A binder for this peptidyl-prolyl cis-trans isomerase has to handle mixed chemistry. The site sets a tryptophan, a phenylalanine and aliphatic side chains among arginines, lysines and a glutamate, with loop backbone available for hydrogen bonding. Covering the nonpolar surface risks stripping water from those polar groups without giving them new partners. All structures and binding effects described here are inferred by computation, and none has been observed in an experiment.

Target sequence: MVNPTMFNISMDGEPLGSISFKLFADKVPKMAENFHALSIGEKGLGYKGSCFHRIILGFMCQGGDFTCHDGTGGRSICGEKFDDEGFILKHTGPGILSTANAGPNTNGSEFFTCTAKTEWLDGKHMVSGKLKEGMNIVEAMRHFGSRNGKTSKKITTADCGQI

Starting minibinder, 86 residues: MKLKLEIDEGEIWTLEVISEIKLIKDEGSKKAYKVKLKNGYSIEFHIDEEDKEGLLVIFKGNDPIAVFDDYDEVEKVLEEVKEAQQ

The two are predicted to dock like this:
Amino acid sequence: MVNPTMFNISMDGEPLGSISFKLFADKVPKMAENFHALSIGEKGLGYKGSCFHRIILGFMCQGGDFTCHDGTGGRSICGEKFDDEGFILKHTGPGILSTANAGPNTNGSEFFTCTAKTEWLDGKHMVSGKLKEGMNIVEAMRHFGSRNGKTSKKITTADCGQI
Amino acid sequence: MKLKLEIDEGEIWTLEVISEIKLIKDEGSKKAYKVKLKNGYSIEFHIDEEDKEGLLVIFKGNDPIAVFDDYDEVEKVLEEVKEAQQ
């Protein structure tokens, strides 16, 4: 069993609030362990201090690039990339936690949380969890996004861990 | 054909369509269409005619890099592509 994770979100250095995720370890065990390990700072790696570098209106808030901070970096807890574990879980609505990738079998550390139903990603991106608490905080974050994801404020994970 | 989309005020992307439009979903009032663009990009159009909802999603591979969610704007672009391929 993987404990829920918690992220303390700031906007331009000011506290915005907290969000927490439940991970679907029974369906996507490698991705769930990877996300959890990076959330608690295992091996000295992870999401603490990283930003949500891309927030696309009508779609999602994306983060998890803790090495390059722009969507070109990041790494899994055990290596750079790993295979898709399947697409059993669907993008059913706001709050879905999903995995960013550059094509099949390219999973690393980048993730996104949806602000809409994004069924058009089913079969392309692996759903790994869902927001447990803090949808109001995620909705506040989306106001700083754009059509192509450029953010108007710096949105960061000031702290994160397990609950 | 070349398609011009305004991403932000004053920021226009010019996208070269290189494929015929392909119907990729047909489920009642919900339809989806895909065109391929140059350099491994693509556009998907996701339309719900009954609810008057539409999305235009620009992909780089599997990565959605921009979303347009105004039904009238999305439908206008879809019709522009369809007309160019007549």
């Amino acid at each position: 069993m993987v404990n829920p994770t918690m992220f303390n979100i700031s906007m331009d250095g000011e506290p915005l609030g907290s969000i927490s995720f439940k991970l679907f370890a029974d369906k996507v065990p490698k991705m769930a362990e990877n996300f959890h390990a990076l959330s608690i700072g295992e091996k000295g790696l992870g999401y603490k201090g990283s930003c949500f570098h891309r927030i696309i209106l009508g779609f999602m808030c994306q983060g998890g690039d803790f090495t390059c901070h722009d969507g070109t970096g990041g790494r899994s807890i055990c290596g750079e990339k790993f295979d898709d574990e399947g697409f059993i879980l669907k993008h059913t609505g706001p709050g879905i936690l999903s995995t960013a990738n550059a094509g099949p079998n390219t999973n690393g550390s980048e993730f996104f949380t949806c602000t809409a139903k994004t069924e058009w990603l089913d079969g392309k991106h692996m759903v790994s969890g869902k927001l447990k608490e803090g949808m109001n905080i995620v909705e506040a974050m989306r106001h700083f996004g754009s059509r192509n994801g450029k953010t108007s404020k710096k949105i960061t994970t000031a702290d994160c861990g397990q609950i | 054909m070349k398609l011009k989309l305004e991403i932000d005020e004053g920021e226009i992307w010019t996208l070269e369509v290189i494929s015929e439009i392909k119907l990729i979903k047909d489920e009642g009032s919900k339809k989806a269409y895909k065109v391929k663009l140059k350099n491994g990009y693509s556009i998907e159009f996701h339309i719900d005619e009954e609810d008057k909802e539409g999305l235009l999603v620009i992909f780089k591979g599997n990565d959605p890099i921009a979303v347009f969610d105004d039904y009238d704007e999305v439908e206008k672009v879809l019709e522009e592509v369809k007309e160019a391929q007549q």

Target residues are always labelled as such, and all others belong to the binder. At the start, H46, L55, V57 and F59 gather around target W120. On strand 7, D63 pairs with target R54, while P64 and V67 combine nonpolar contacts with backbone hydrogen bonds. Strands 1 and 2 meet the target loop carrying R147, N148 and K150. A script chooses the swaps, and each step is built on and compared with the current lead, the best design so far.

The first step, E44→Y/H46→R/F68→I, is predicted to strengthen binding. On strand 5, position 44 gives up a salt bridge with target K124 to lay a tyrosine against target W120, while position 46 leaves that tryptophan and forms a salt bridge with target E119. I68 still touches target R147, as I7 now does too. The strand plausibly benefits from matching an aromatic ring to the indole and a cation to the acid, though no swap is tested alone. All three carry forward.

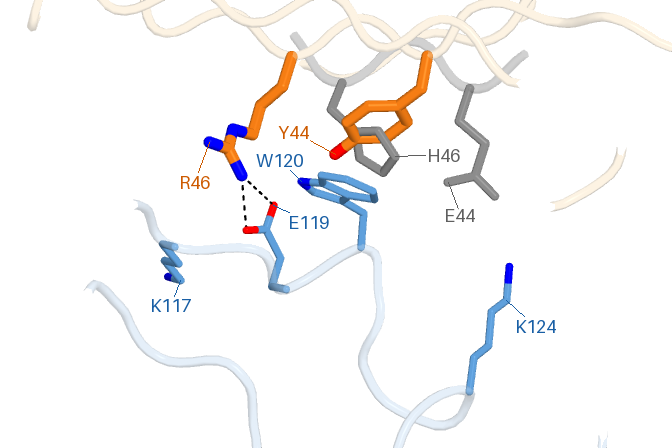
H46→R and E44→Y near target K117, E119, W120 and K124, with old side chains gray, new ones orange and target residues blue. In every panel, a dashed line is a polar contact in that particular model; the text follows the consensus of the predictions, so the two can differ.

With I7→Q/V67→W, predicted affinity decreases sharply. In the current lead, I7 rests on target R147 and N148, and V67 sits against target I56, G58 and F59 while pairing its backbone with that of target R147. The variant cannot be placed reliably, so its contacts are unknown. Tryptophan may be too bulky where the two backbones come so close.

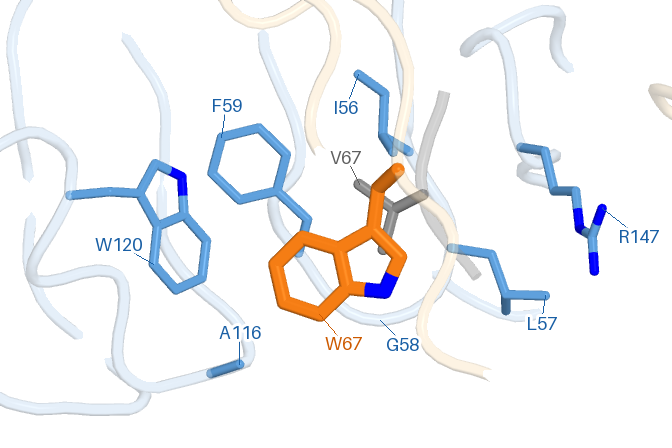
V67→W among target I56, L57, G58, F59, A116, W120 and R147.

E6→D/D63→S/V67→W scores far below the current lead. Again the model settles on no trustworthy arrangement. The recurring tryptophan adds to the suspicion of crowding at position 67, but this step also removes the charge that pairs with target R54 and shortens E6, whose backbone bonds to target R147.

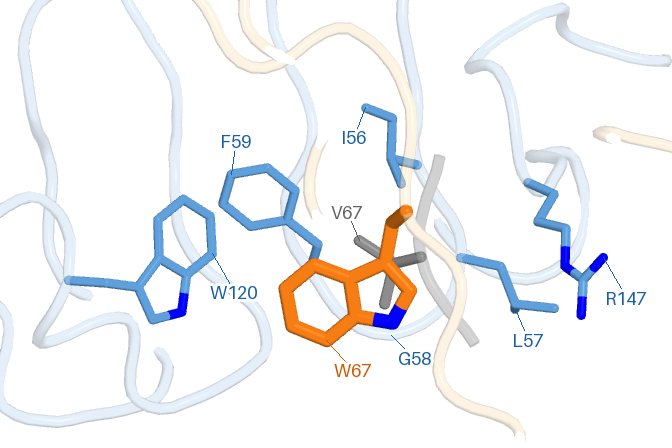
V67→W beside target I56, L57, G58, F59, W120 and R147.

Swapping neighbours on strand 7, D63→E/P64→I, brings a large predicted loss. I64 retains the backbone hydrogen bond to target R54 and the contacts with target F59 and W120. E63 keeps its charge yet loses the salt bridge with target R54, suggesting that this pairing depends on the shorter reach of aspartate. New contacts from R46 to the backbone of target K117 and from D69 to target G58 do not compensate.

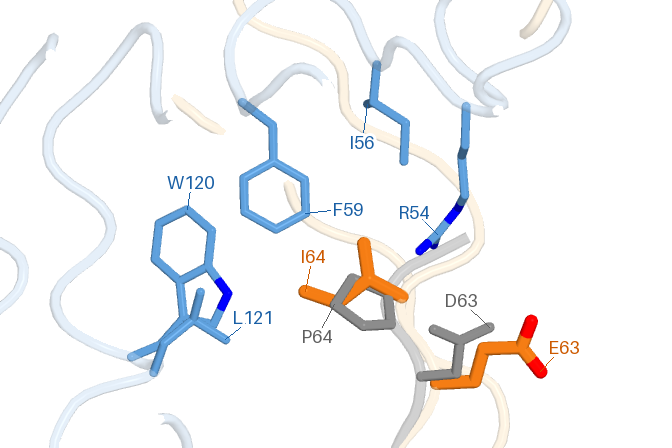
P64→I and D63→E with target R54, I56, F59, W120 and L121.

Y44→F/D63→P is predicted to weaken binding greatly. F44 lies against target W120 as the tyrosine does, whereas P63 has no lasting contact with the target. Losing the salt bridge with target R54 is common to this step and the previous one, which makes it a likely cause, although the missing hydroxyl or proline's backbone restraint could contribute.

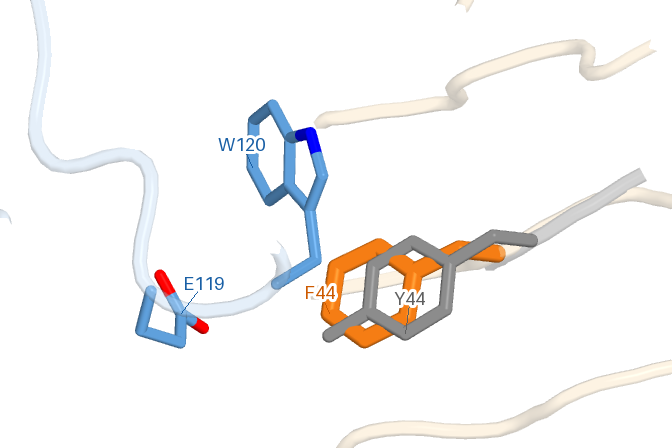
Y44→F next to target E119 and W120.

For E6→D/E73→Q, the result is a large predicted loss. D6 preserves the backbone hydrogen bond to target R147, but Q73, on the helix, only grazes that arginine where glutamate forms a salt bridge. F59 gains a contact with target L121. The broken bridge is the visible cost, yet these contacts do not establish why the drop is so steep.

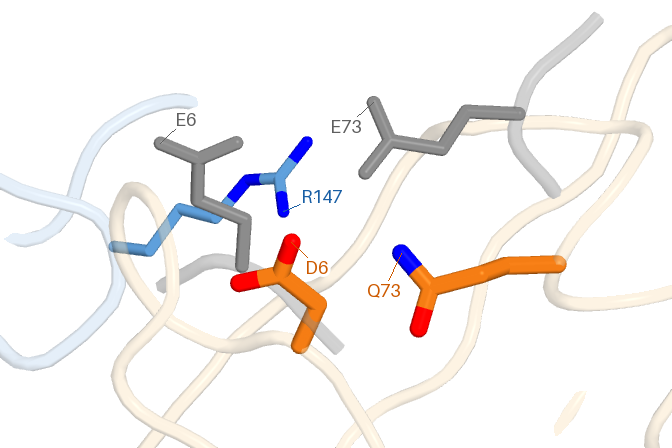
E6→D and E73→Q around target R147.

E11→Q/V57→F/P64→A lowers predicted affinity steeply. The swaps remove the charge facing target K150, enlarge a side chain resting on target W120 and trim the proline that meets target F59 and W120. No dependable model of the complex emerges, so lost pairing, crowding and lost packing cannot be told apart.

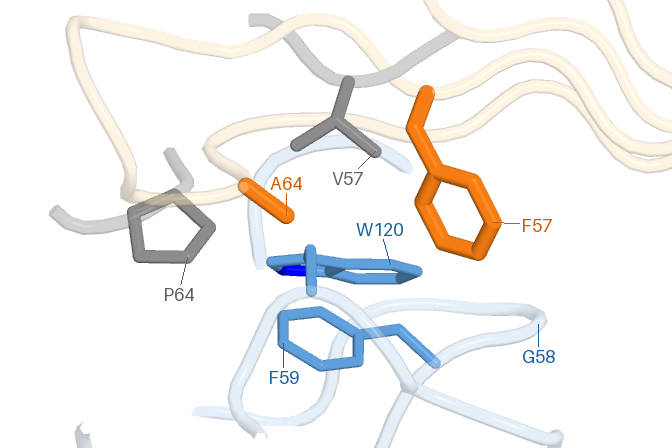
P64→A and V57→F with target G58, F59 and W120.

L55→K/P64→T scores above the current lead. On strand 6, lysine trades leucine's contact with target W120 for a hydrogen bond to the backbone of target G58. T64 keeps the backbone bond to target R54 and the contact with target F59, and now hydrogen bonds to target W120. Both swaps may help by satisfying polar groups at the edge of the nonpolar patch. Y44 also settles against target E119, and R46 reaches the backbone of target K117. This design becomes the current lead.

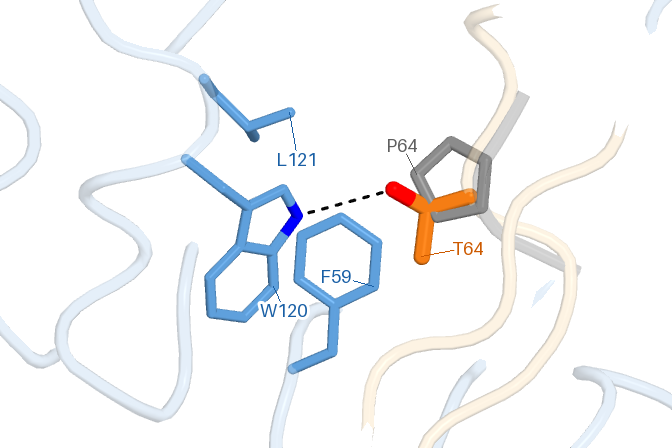
P64→T beside target F59, W120 and L121.

Predicted affinity decreases greatly with R46→H/I65→V/E73→L. Histidine, shorter and mostly neutral, loses arginine's salt bridge with target E119 and its bond to the backbone of target K117, and Y44 stops packing against target E119. L73 cannot pair with target R147, while position 65 remains marginal to the interface. The disrupted network around position 46 is a reasonable explanation for at least part of the loss.

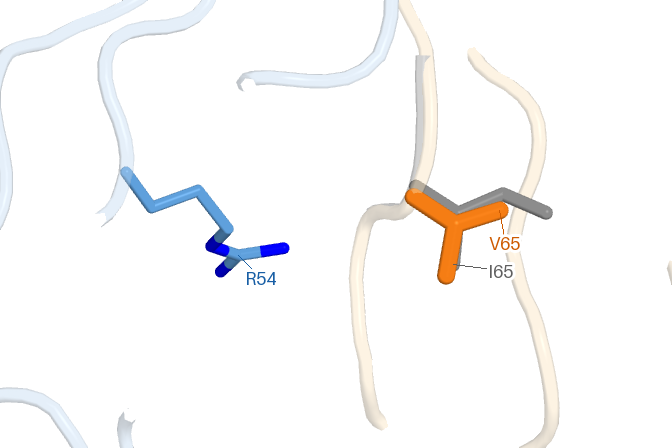
I65→V near target R54.

W13→N/Y44→N is predicted to weaken binding. W13 on strand 2 covers target N148, and Y44 spans target E119 and W120 while hydrogen bonding to the acid. Neither asparagine holds a contact, probably for lack of reach and surface. E6, I7 and R46 also lose interactions, and new ones from K55, T64 and V67 do not make up the difference.

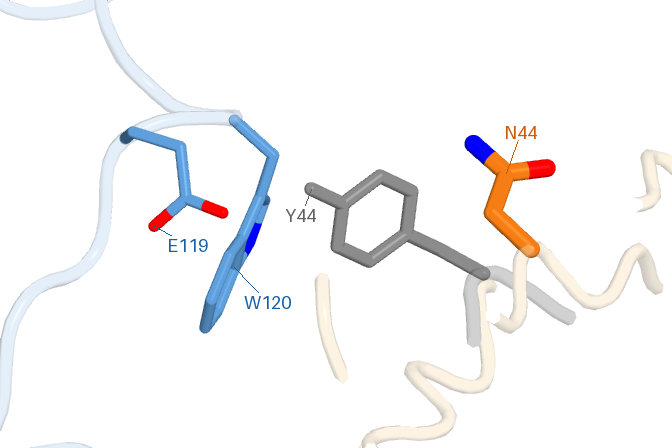
Y44→N with target E119 and W120.

I7→Q/V57→M scores below the current lead. Glutamine only brushes target R147 and N148, where isoleucine lies against both, although D8 picks up contacts with that loop. M57 still meets target W120, but Y44 loses its hold on target E119. Poorer packing on strand 1 and a neighbour disturbed by the longer methionine are both possible causes.

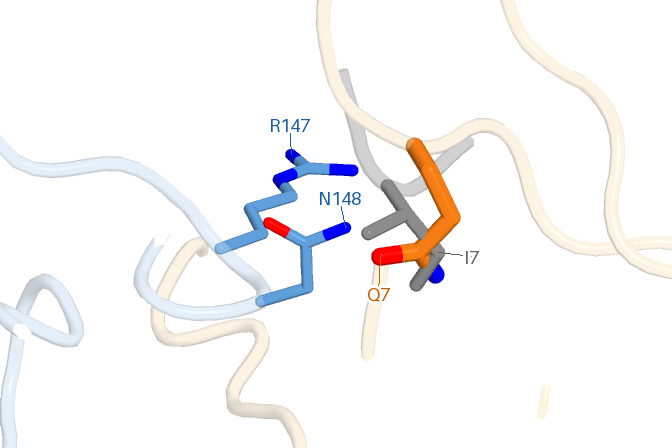
I7→Q alongside target R147 and N148.

Y44→R/R46→D/I68→L gives a predicted loss. R44 takes over the salt bridge with target E119 and still touches target W120, and K25 pairs with the same acid. D46, however, puts a negative charge beside target E119 and gives up the bond to the backbone of target K117. Since L68 maintains contact with target R147, the rearranged charges seem the likelier cause.

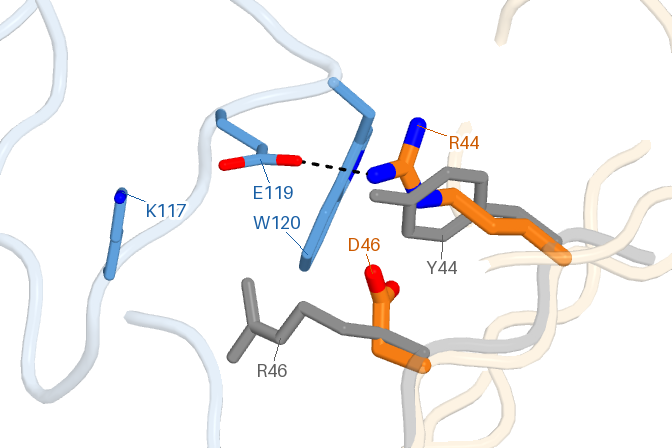
Y44→R and R46→D facing target K117, E119 and W120.

F59→I/E73→R leaves predicted affinity about the same, and the current lead stays. I59 still rests on target W120. R73 replaces the salt bridge to target R147 with a like charge, and E6 and I68 lose contacts with that arginine. New hydrogen bonds from D8, E11 and N62 may offset this. Evidently the bridge from position 73 is dispensable in some settings, which cautions against blaming it alone for earlier losses.

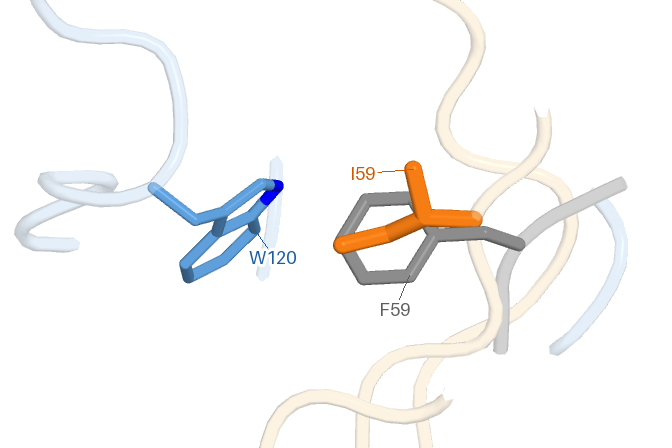
F59→I next to target W120.

With V57→I/F59→M on strand 6, predicted affinity decreases. Both new side chains touch target W120, but Y44 loses its contacts with target E119 and W120, while N62 gains a bond to the backbone of target K124. The residues around the indole appear to share limited room, so that even conservative swaps can displace a neighbour.

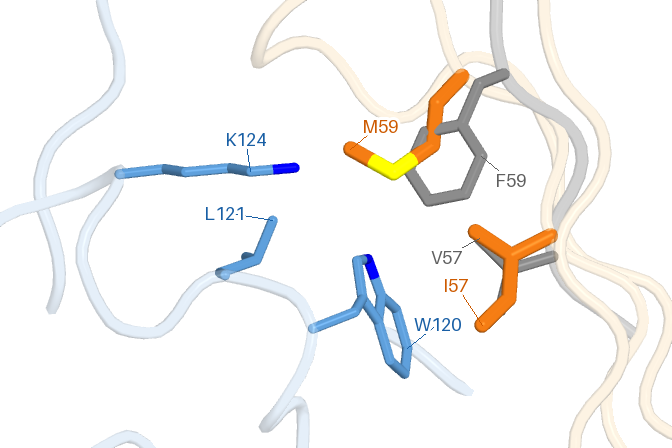
F59→M and V57→I with target W120, L121 and K124.

D8→N/F59→E yields a predicted gain. Where D8 has no stable partner, N8 hydrogen bonds to target N148 and the backbone of target R147, consistent with an amide's ability to donate as well as accept. E59 stays against target W120 and adds a salt bridge with target K124, a good chemical match for a spot between a ring and a cation. N62 bonds to that lysine's backbone, though K34 now sits near its positive charge. Both swaps carry forward, with their separate contributions unknown.

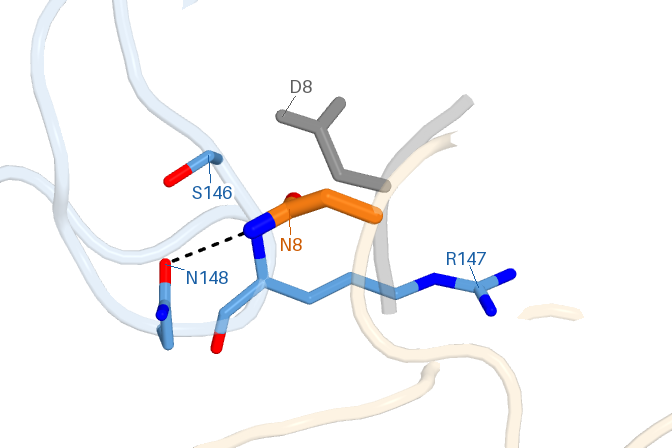
D8→N beside target S146, R147 and N148.

I7→T/K55→A is predicted to weaken binding. The smaller threonine makes only glancing contact with target R147 and N148. Alanine reaches neither the backbone of target G58 nor target W120, both of which K55 engages in the current lead. N8 gains a bond to target S146, but W13, R46 and N62 lose contacts, so trimming these side chains seems to loosen the interface more widely.

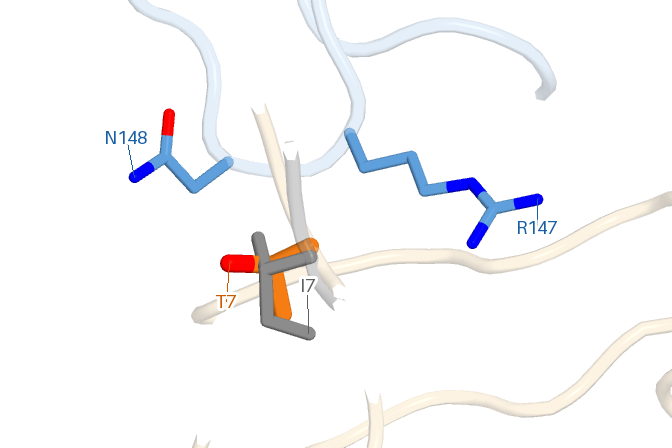
I7→T near target R147 and N148.

R46→N/V57→W/V67→I scores below the current lead. W57 remains on target W120, and I67 keeps valine's interactions while also reaching that ring. N46 loses the salt bridge with target E119 and the bond to the backbone of target K117, and Y44 lets go of target E119. The extra nonpolar bulk apparently cannot replace this polar network, even with K34 no longer close to target K124.

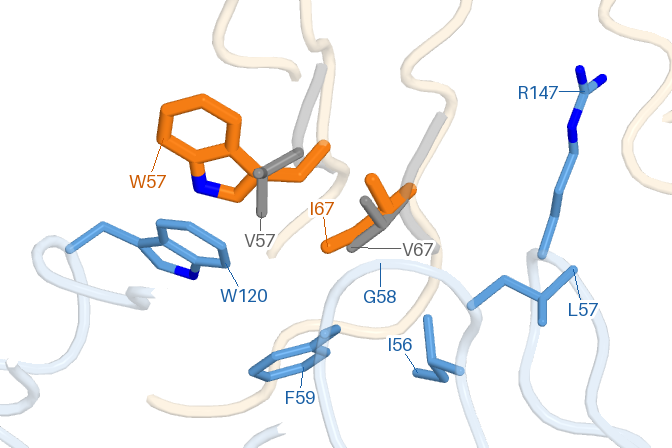
V67→I and V57→W among target I56, L57, G58, F59, W120 and R147.

The best design overall carries D8→N/E44→Y/H46→R/L55→K/F59→E/P64→T/F68→I. It scores far above the start, and its interface is predicted with confidence.

Final sequence: MKLKLEINEGEIWTLEVISEIKLIKDEGSKKAYKVKLKNGYSIYFRIDEEDKEGKLVIEKGNDTIAVIDDYDEVEKVLEEVKEAQQ

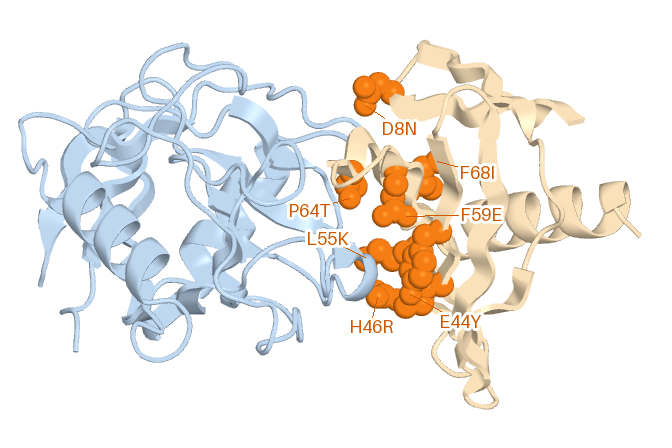
The whole final complex, with the target pale blue, the binder pale orange and side chains that differ from the start as orange spheres.

For this target, the predictions favor a closely fitted strand 7. It has aspartate at 63 to pair with target R54, threonine at 64 to touch target F59 and hydrogen bond to target W120, and a compact valine at 67 where the backbone meets target R147. Around target W120, they favor a small nonpolar residue at 57 and side chains that offer both packing surface and a polar tip: tyrosine at 44 and arginine at 46 toward target E119, lysine at 55 toward the backbone of target G58, and glutamate at 59 toward target K124. Along target R147 and N148, the preferred set is isoleucine at 7, asparagine at 8 and tryptophan at 13, while the evidence for an acid at 73 is mixed.

The changes to avoid are tryptophan at 67, replacing D63 even with glutamate, enlarging V57, a short or acidic residue at 46, a polar one at 7, and cutting back the side chains at 13, 44 or 55. Every step combines swaps, so these preferences for single positions remain inferences from the predictions.